User: The target is an acyl-CoA thioesterase-like N-terminal HotDog domain-containing protein from Acidimicrobiia.

Target sequence: MTPLEYFGASFHDDAWRLQLPTDIHGAFGGVTGGALAAASIALGRTVESGRVAAGIDIHFLRGLSTTQATVHVTTLSSGRSLTILRVEFSDASGKPTTEARVAFAAPETLRTDIEATNYDDGLLGPPSSDLSASAKPWRKPEGVEVPIIDTAHPRAARVDTSIATLVTIPWDATHDGSEGSCLAADLSVGPPVDAAIPKGNWVPHPNPDLSLRFCGPVTDDNLVAVAICREISGGLASVETEVWQEQSLVAKGISTSLLLAKS

Starting minibinder: GEEQAKENFRAVARQYVEAVRSGADEDEIEYLANLIKMFVAAGVWDTDLTAEEVKEAVGFTDEELEAAREVVRS

Folding the sequences together gives this model.
């Protein structure tokens, strides 16, 4: 399935309707943020079908626990080289649930032949080729259904102070394949925060945002997201993530998690 | 969906109670407690509701409800 087919997208009355499969739900019944980011890219391509995804900035305003969403795609700016789209998700009652900005670049206007000569040695990856043998599946307690675990088959391994999360993308890579990077990146955010919180002090730490910059084509359904929690200050956890396809960096990004107080 | 989330919470609460009663490993008890905290933060169980309201909404036993309250309070 293409991403649009996977999300059951149809267009009516100046808006998109999604039929979001329960396969991308988490343990508490909401659609995963990575899937919402992936859907934002896929819908943006309907406006910019000849361009490549350059980046996304997304905020998760409230959980979306239904199989249906209404999505409006608005052009904020459209130029020779770059288009910026706004993607707004609402639930069945019309309440806003997710807000994204997606950038699409026109490759025919860019120097696509230029590559970096002084590679930044501050990268978290590339992942070791032997990680797949040592990575452990995410835990799912008996009697607990977590559809995203059964769909994306996430596995994790510690790499120094980082956590590598191996992810299987459930849709076919089309165009630049950046929808896959969205899912892998979002799934990678939680584990490094867990590792950074002192034992006995754990609290829930949702990430209300994700920002990604796409820097390489995704052609495979197996991705590795290497992520680190750089700092926790004032109850905010700063996470950096890199999405790798084997030895190629395909996306880089950041997320802030909120270390929630007791209610 | 929402009904699956409530079933998931129920399963975790039961496992937590069993782990505490049987004197299971402290890491196992902490893991289950952290899951309970996660479900509460996600709005699956609202600690402002009365015990009777929660029992009617999600079908918890008194034991499961008290286990969840203790985790949230700690």
């Amino acid at each position: 399935m293409t991403p649009l087919e996977y999300f059951g997208a149809s267009f009516h009355d100046d808006a998109w309707r999604l039929q979001l499969p329960t396969d991308i739900h988490g343990a508490f019944g909401g659609v995963t943020g990575g899937a919402l980011a992936a859907a934002s890219i896929a819908l943006g391509r309907t406006v910019e079908s000849g361009r490549v995804a350059a980046g996304i900035d997304i905020h998760f305003l409230r959980g979306l626990s239904t199989t249906q969403a209404t999505v409006h795609v608005t052009t904020l700016s459209s130029g020779r080289s770059l288009t910026i789209l706004r993607v707004e998700f609402s639930d069945a009652s019309g309440k806003p649930t997710t807000e994204a900005r997606v950038a699409f670049a026109a490759p025919e206007t860019l120097r696509t032949d230029i590559e970096a000569t002084n590679y930044d040695d501050g990268l978290l990856g590339p992942p070791s080729s032997d990680l797949s043998a040592s990575a452990k599946p995410w835990r799912k307690p008996e009697g607990v259904e977590v559809p995203i675990i059964d769909t994306a088959h996430p596995r994790a391994a510690r790499v120094d102070t980082s956590i590598a999360t191996l992810v299987t993308i459930p849709w076919d890579a089309t165009h630049d394949g950046s929808e896959g990077s969205c899912l892998a990146a979002d799934l990678s955010v939680g584990p490094p925060v867990d590792a950074a919180i002192p034992k006995g002090n754990w609290v829930p730490h949702p990430n209300p945002d994700l920002s990604l910059r796409f820097c390489g084509p995704v052609t495979d359904d197996n991705l590795v997201a290497v992520a680190i929690c750089r700092e926790i200050s004032g109850g905010l956890a700063s996470v950096e993530t890199e999405v790798w396809q084997e030895q190629s960096l395909v996306a880089k990004g950041i997320s802030t998690s909120l270390l929630l107080a007791k209610s | 969906g929402e009904e699956q989330a409530k079933e998931n919470f129920r399963a975790v609460a039961r496992q937590y109670v069993e782990a505490v009663r049987s004197g299971a490993d402290e890491d196992e008890i902490e893991y289950l407690a952290n899951l309970i905290k996660m479900f509460v933060a996600a709005g699956v169980w609202d600690t402002d509701l009365t015990a009777e309201e929660v029992k009617e909404a999600v079908g918890f036993t008194d034991e499961e409800l008290e286990a969840a309250r203790e985790v949230v309070r700690s």

All structures and binding changes here are computed predictions, not laboratory measurements.

In the first trial, is the binder with F39W+A41E a weaker or stronger partner for the target?

Expert: Weaker, the prediction suggests, so the starting design remains the running best. Both edits lie in helix 2. W39 keeps the phenylalanine's contacts with target A27 and F28 and also reaches V144. E41 stays against target P204 and adds a hydrogen bond to S263. Extra bulk or charge may fit poorly here, but the contacts alone don't explain the loss.

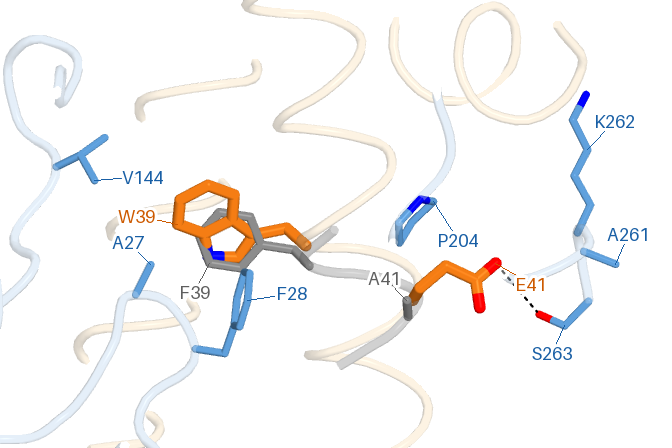
F39W+A41E near target A27, F28, V144, P204 and S263, with old side chains in gray, new ones in orange and target residues in blue. Each close-up shows one of several predicted models, with close polar atoms joined by dashes; the text follows the consensus of the predictions, so the two can differ.

User: What verdict would you give M38A?

Expert: Favourable; predicted binding goes up, and M38A joins the running best. The methionine in helix 2 lies against target W202, whereas the alanine meets F28. A small side chain may let the helix settle more comfortably between these aromatic residues.

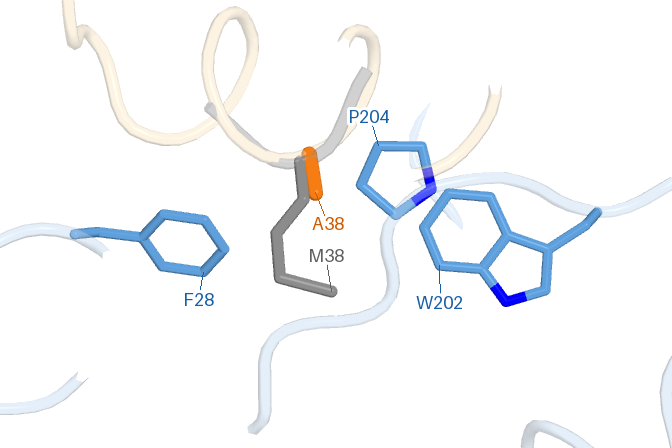
M38A with target F28, W202 and P204.

User: What's the likely effect of G1Q+Y31E?

Expert: Likely a loss in binding, so neither edit is kept. At the binder's N-terminus, G1 makes a backbone hydrogen bond to target H25, while Q1 only grazes H25, G29 and S65. In helix 2, Y31 rests against target R139 and P141, but E31 finds no lasting partner. The salt bridge from binder E28 to target R139 also disappears. Either edit could be responsible.

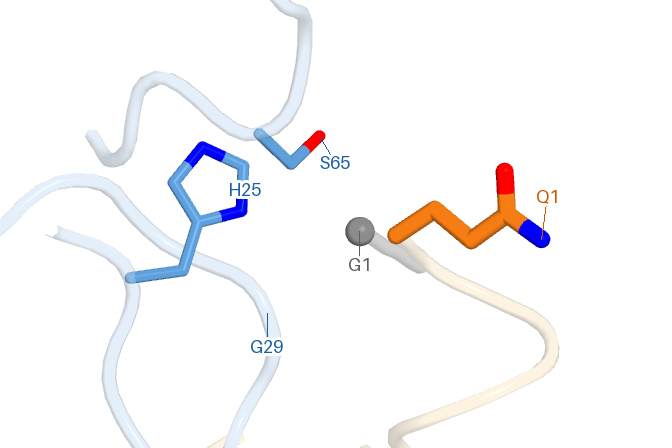
G1Q with target H25, G29 and S65.

User: Does Y31V+A41K make a weaker or stronger partner?

Expert: Much weaker in the prediction, and the running best stands. K41 trades alanine's contact with target P204 for one with L260 and a hydrogen bond to S263. V31 loses the tyrosine's hold on target R139 and P141, and binder E28 again loses its salt bridge. That recurrence suggests the broad ring helps position R139, though neither trial changes Y31 alone.

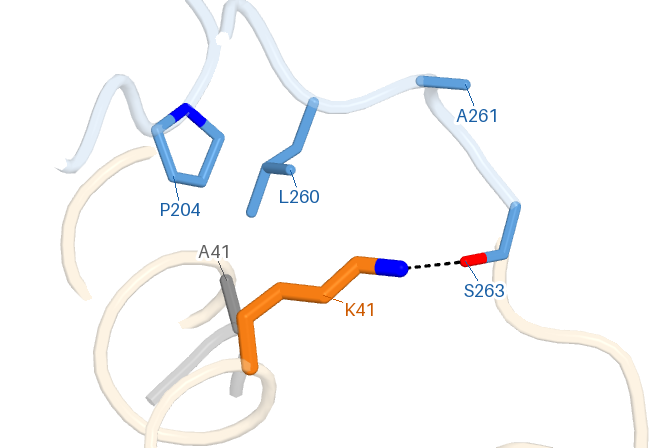
A41K with target P204, L260 and S263.

User: How would you judge N8K?

Expert: Unfavourable; computed binding goes down, and the edit is dropped. Like the asparagine in helix 1, the lysine hydrogen-bonds to the backbone of target A27 and E145 and lies against V144 and E145. Binder V12 gains contact with target P141, but binder G1, Q4 and A5 lose target H25, E145 and F28, respectively. The longer lysine may keep its own bonds by nudging the start of the helix away.

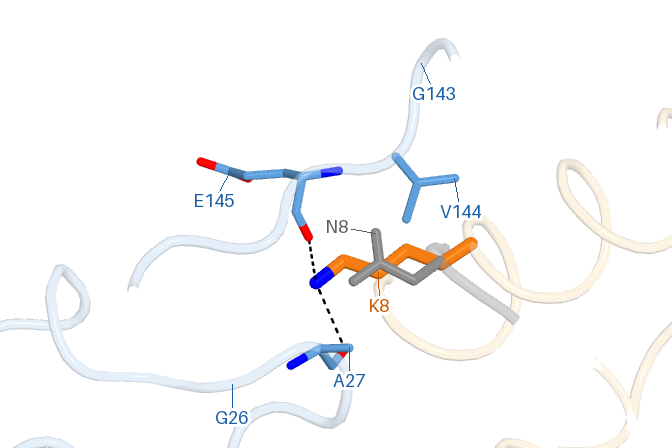
N8K with target A27, V144 and E145.

User: What would you expect from R73N?

Expert: Likely no real change in binding, and the running best keeps R73. This position is in the binder's C-terminal loop, where neither side chain engages the target consistently, which probably explains the indifference.

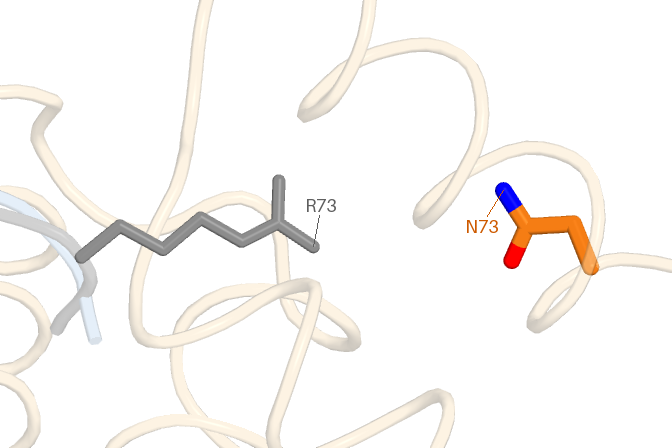
R73N, with the old binder laid onto the new pose and no target residue close enough to draw.

User: Is the D27W variant a weaker or stronger partner?

Expert: Weaker, by prediction, so D27 stays. This aspartate in helix 2 forms a salt bridge with target K199. Tryptophan has no negative charge to offer the lysine and settles against nothing else on the target, so the lost charge pair is the probable cause.

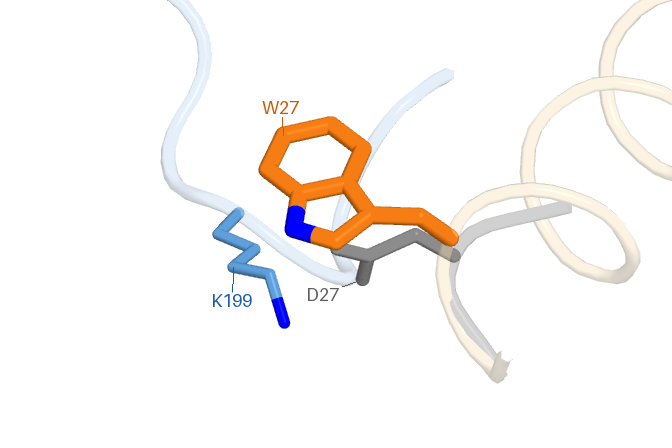
D27W with target K199.

User: What's your verdict on N8F?

Expert: Neutral; predicted binding is about flat, and N8 is retained. Phenylalanine gives up the hydrogen bonds to the target's backbone and nestles among A27, P141, V144 and V146. The pose shifts: binder Q4 moves from target E145 to P147, and binder D46 reaches target R62 and G63, while binder A11 and K37 lose target G143 and P204. The new contacts, many of them nonpolar, seem to offset the lost ones.

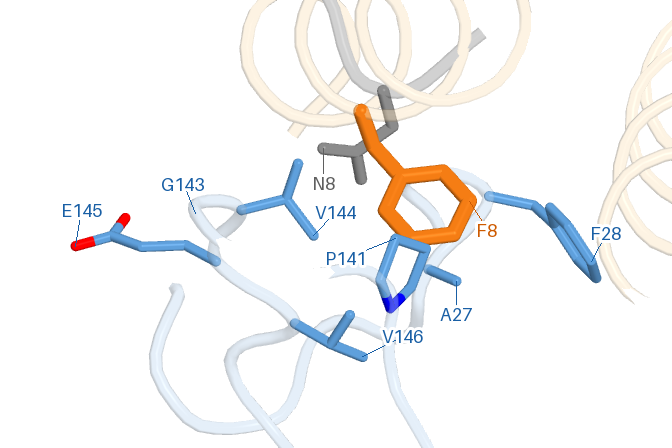
N8F with target A27, P141, V144, E145 and V146.

User: What's the likely effect of G1S+Q15N?

Expert: Likely little change in binding, so the running best stays as it is. S1 preserves the backbone hydrogen bond to target H25. In helix 1, the shorter N15 still supplies an amide that bonds to the backbone of target E142. Binder L32 picks up target P141, but both edited positions do much the same job as before.

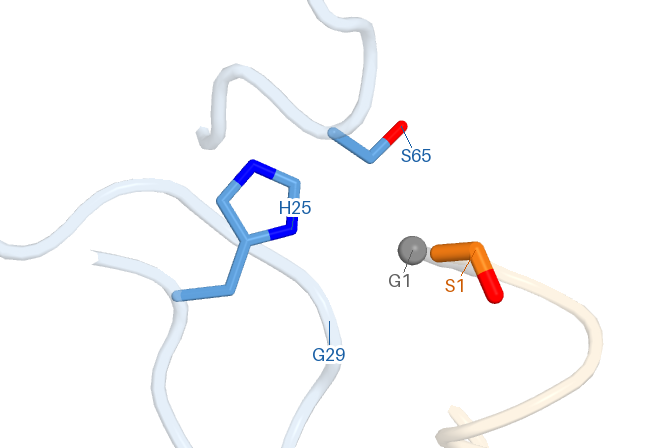
G1S with target H25, G29 and S65.

User: Is the binder weaker or stronger with A11D+F39L?

Expert: Far weaker, the prediction says, and both edits are discarded. A11 in helix 1 sits against target G143, whereas D11 only skims G143 and V144. L39 keeps target F28 but loses the ring's contact with A27. A backbone hydrogen bond from binder S74 to target K262 doesn't make up the difference. Aspartate may be ill suited to such a close approach, or leucine may underfill its site; this trial can't separate the two.

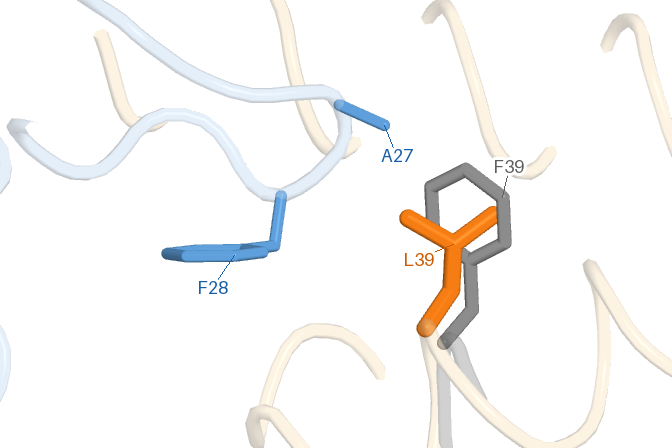
F39L with target A27 and F28.

User: What verdict does E30L+N34V get?

Expert: Strongly unfavourable; modelled binding falls steeply, and the running best is unchanged. Both edits are in helix 2. E30 hydrogen-bonds to the backbone of target G200, which leucine's side chain cannot do. V34 keeps the asparagine's contact with target W202 and adds V203. Binder A38 and R73 gain target P204 and K262, while binder A11 loses target G143. The missing G200 bond is a plausible cause, though valine's poor fit to helices could also matter.

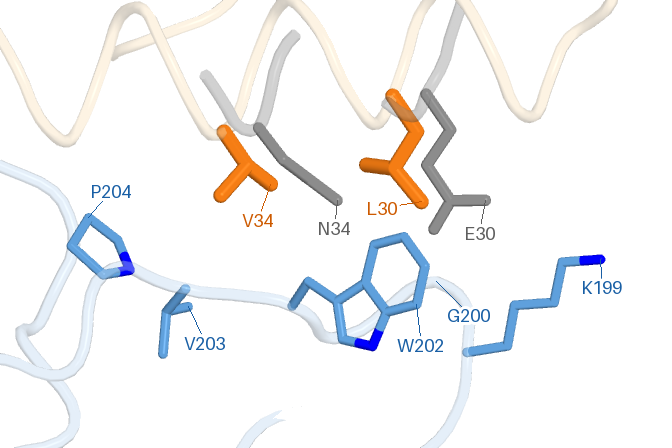
E30L+N34V with target G200, W202, V203 and P204.

User: What is Q15N+D46N likely to do?

Expert: Likely a gain in binding, and both edits enter the running best alongside M38A. N15 keeps the bond to the backbone of target E142. D46 in helix 2 has no regular partner, but N46 hydrogen-bonds through its backbone to target R62 and also bonds to the backbone of G63. Binder L32, W45 and A51 gain target P141, L258 and S263, respectively.

Unlike aspartate, asparagine can donate a side-chain hydrogen bond, which may suit this loop. Since G1S+Q15N is neutral, D46N is the likelier contributor, but it isn't tested alone.

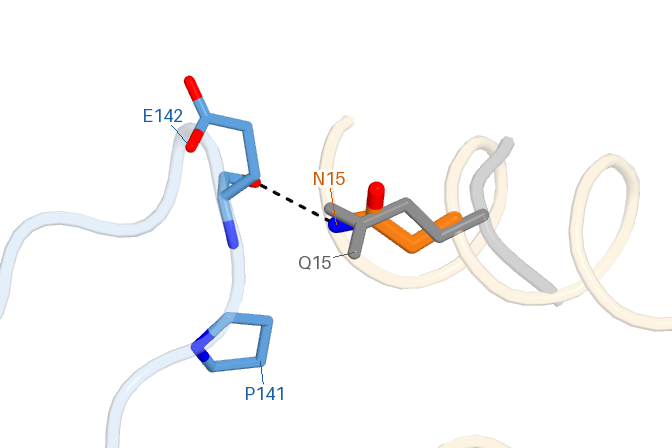
Q15N with target P141 and E142.

User: Does E2D give a weaker or stronger partner?

Expert: Stronger, according to the prediction, so E2D is carried forward too. At the start of helix 1, the glutamate only brushes target S65, while the aspartate hydrogen-bonds to it. The charge is the same, so the shorter side chain probably places its carboxylate better.

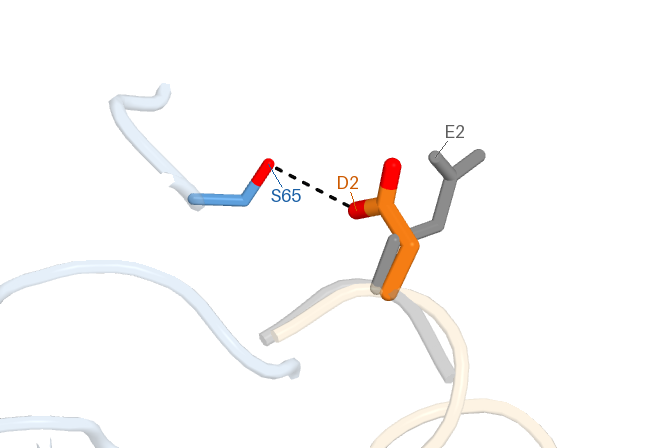
E2D with target S65.

User: How do you rate D2F?

Expert: Very unfavourable; predicted binding drops sharply, and D2 stays. Phenylalanine cannot replace the hydrogen bond and hardly meets target S65. Farther away, binder K37 loses its contact with target W202. Together with E2D, this suggests the site prefers a short, polar side chain.

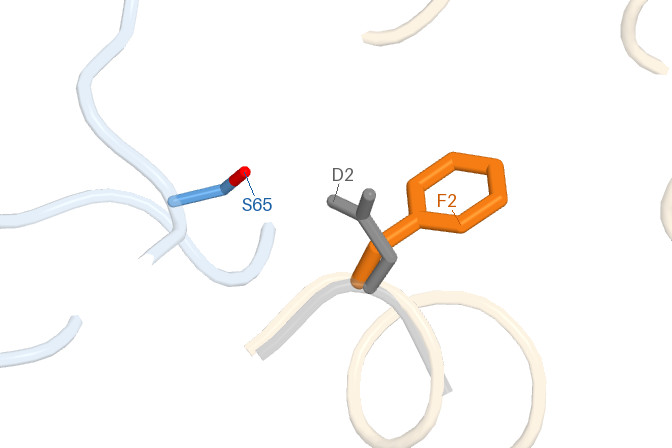
D2F with target S65.

User: What's the likely effect of N34H+A38E?

Expert: Likely a large loss in binding, so neither edit is adopted. H34 still lies against target W202, and E38 extends alanine's F28 contact to W202 and P204. However, binder E30 and N46 lose their bonds to the backbone of target G200 and G63, and binder W45 loses target L258. A longer, charged side chain among these nonpolar rings may displace helix 2. That would fit the M38A result, though H34 could share the blame.

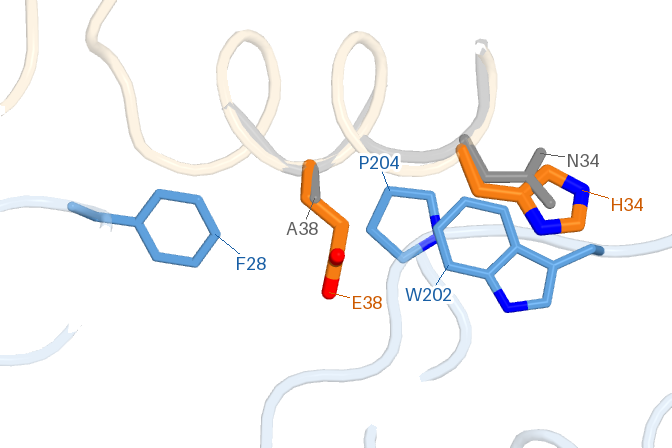
N34H+A38E with target F28, W202 and P204.

User: Which design is best overall, and what does this target want from a binder?

Expert: The best design carries E2D+Q15N+M38A+D46N. Its predicted binding is far better than the starting design's, and its interface is modelled with confidence.

Final sequence: GDEQAKENFRAVARNYVEAVRSGADEDEIEYLANLIKAFVAAGVWNTDLTAEEVKEAVGFTDEELEAAREVVRS

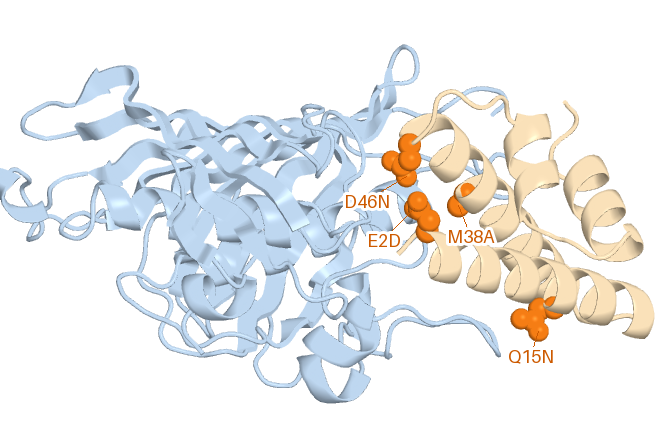
The whole final complex, with the target in pale blue, the binder in pale orange and side chains that differ from the start as orange spheres.

The predictions favour two helices fitted closely against the target's loops. The clearest preferences, from single edits, are aspartate at binder position 2 for target S65, an acid at 27 for target K199, and a small alanine at 38 beside target F28.

They also favour polar groups that bond to the target's backbone: binder N8 to A27 and E145, an amide at 15 to E142, E30 to G200, and N46 to G63. Position 8 tolerates phenylalanine, with a shifted pose.

Paired edits suggest, less firmly, keeping binder Y31 against target R139 and P141, where it may support the salt bridge from binder E28. The same goes for binder F39 against target A27 and F28, N34 by W202, and the small A11 and A41 by G143 and P204.

The predictions argue against large aromatics at binder positions 2 and 27 and lysine at 8, and more tentatively against charges at 11, 38 and 41. Added contacts help little when the side chain making them costs the binder its fit elsewhere.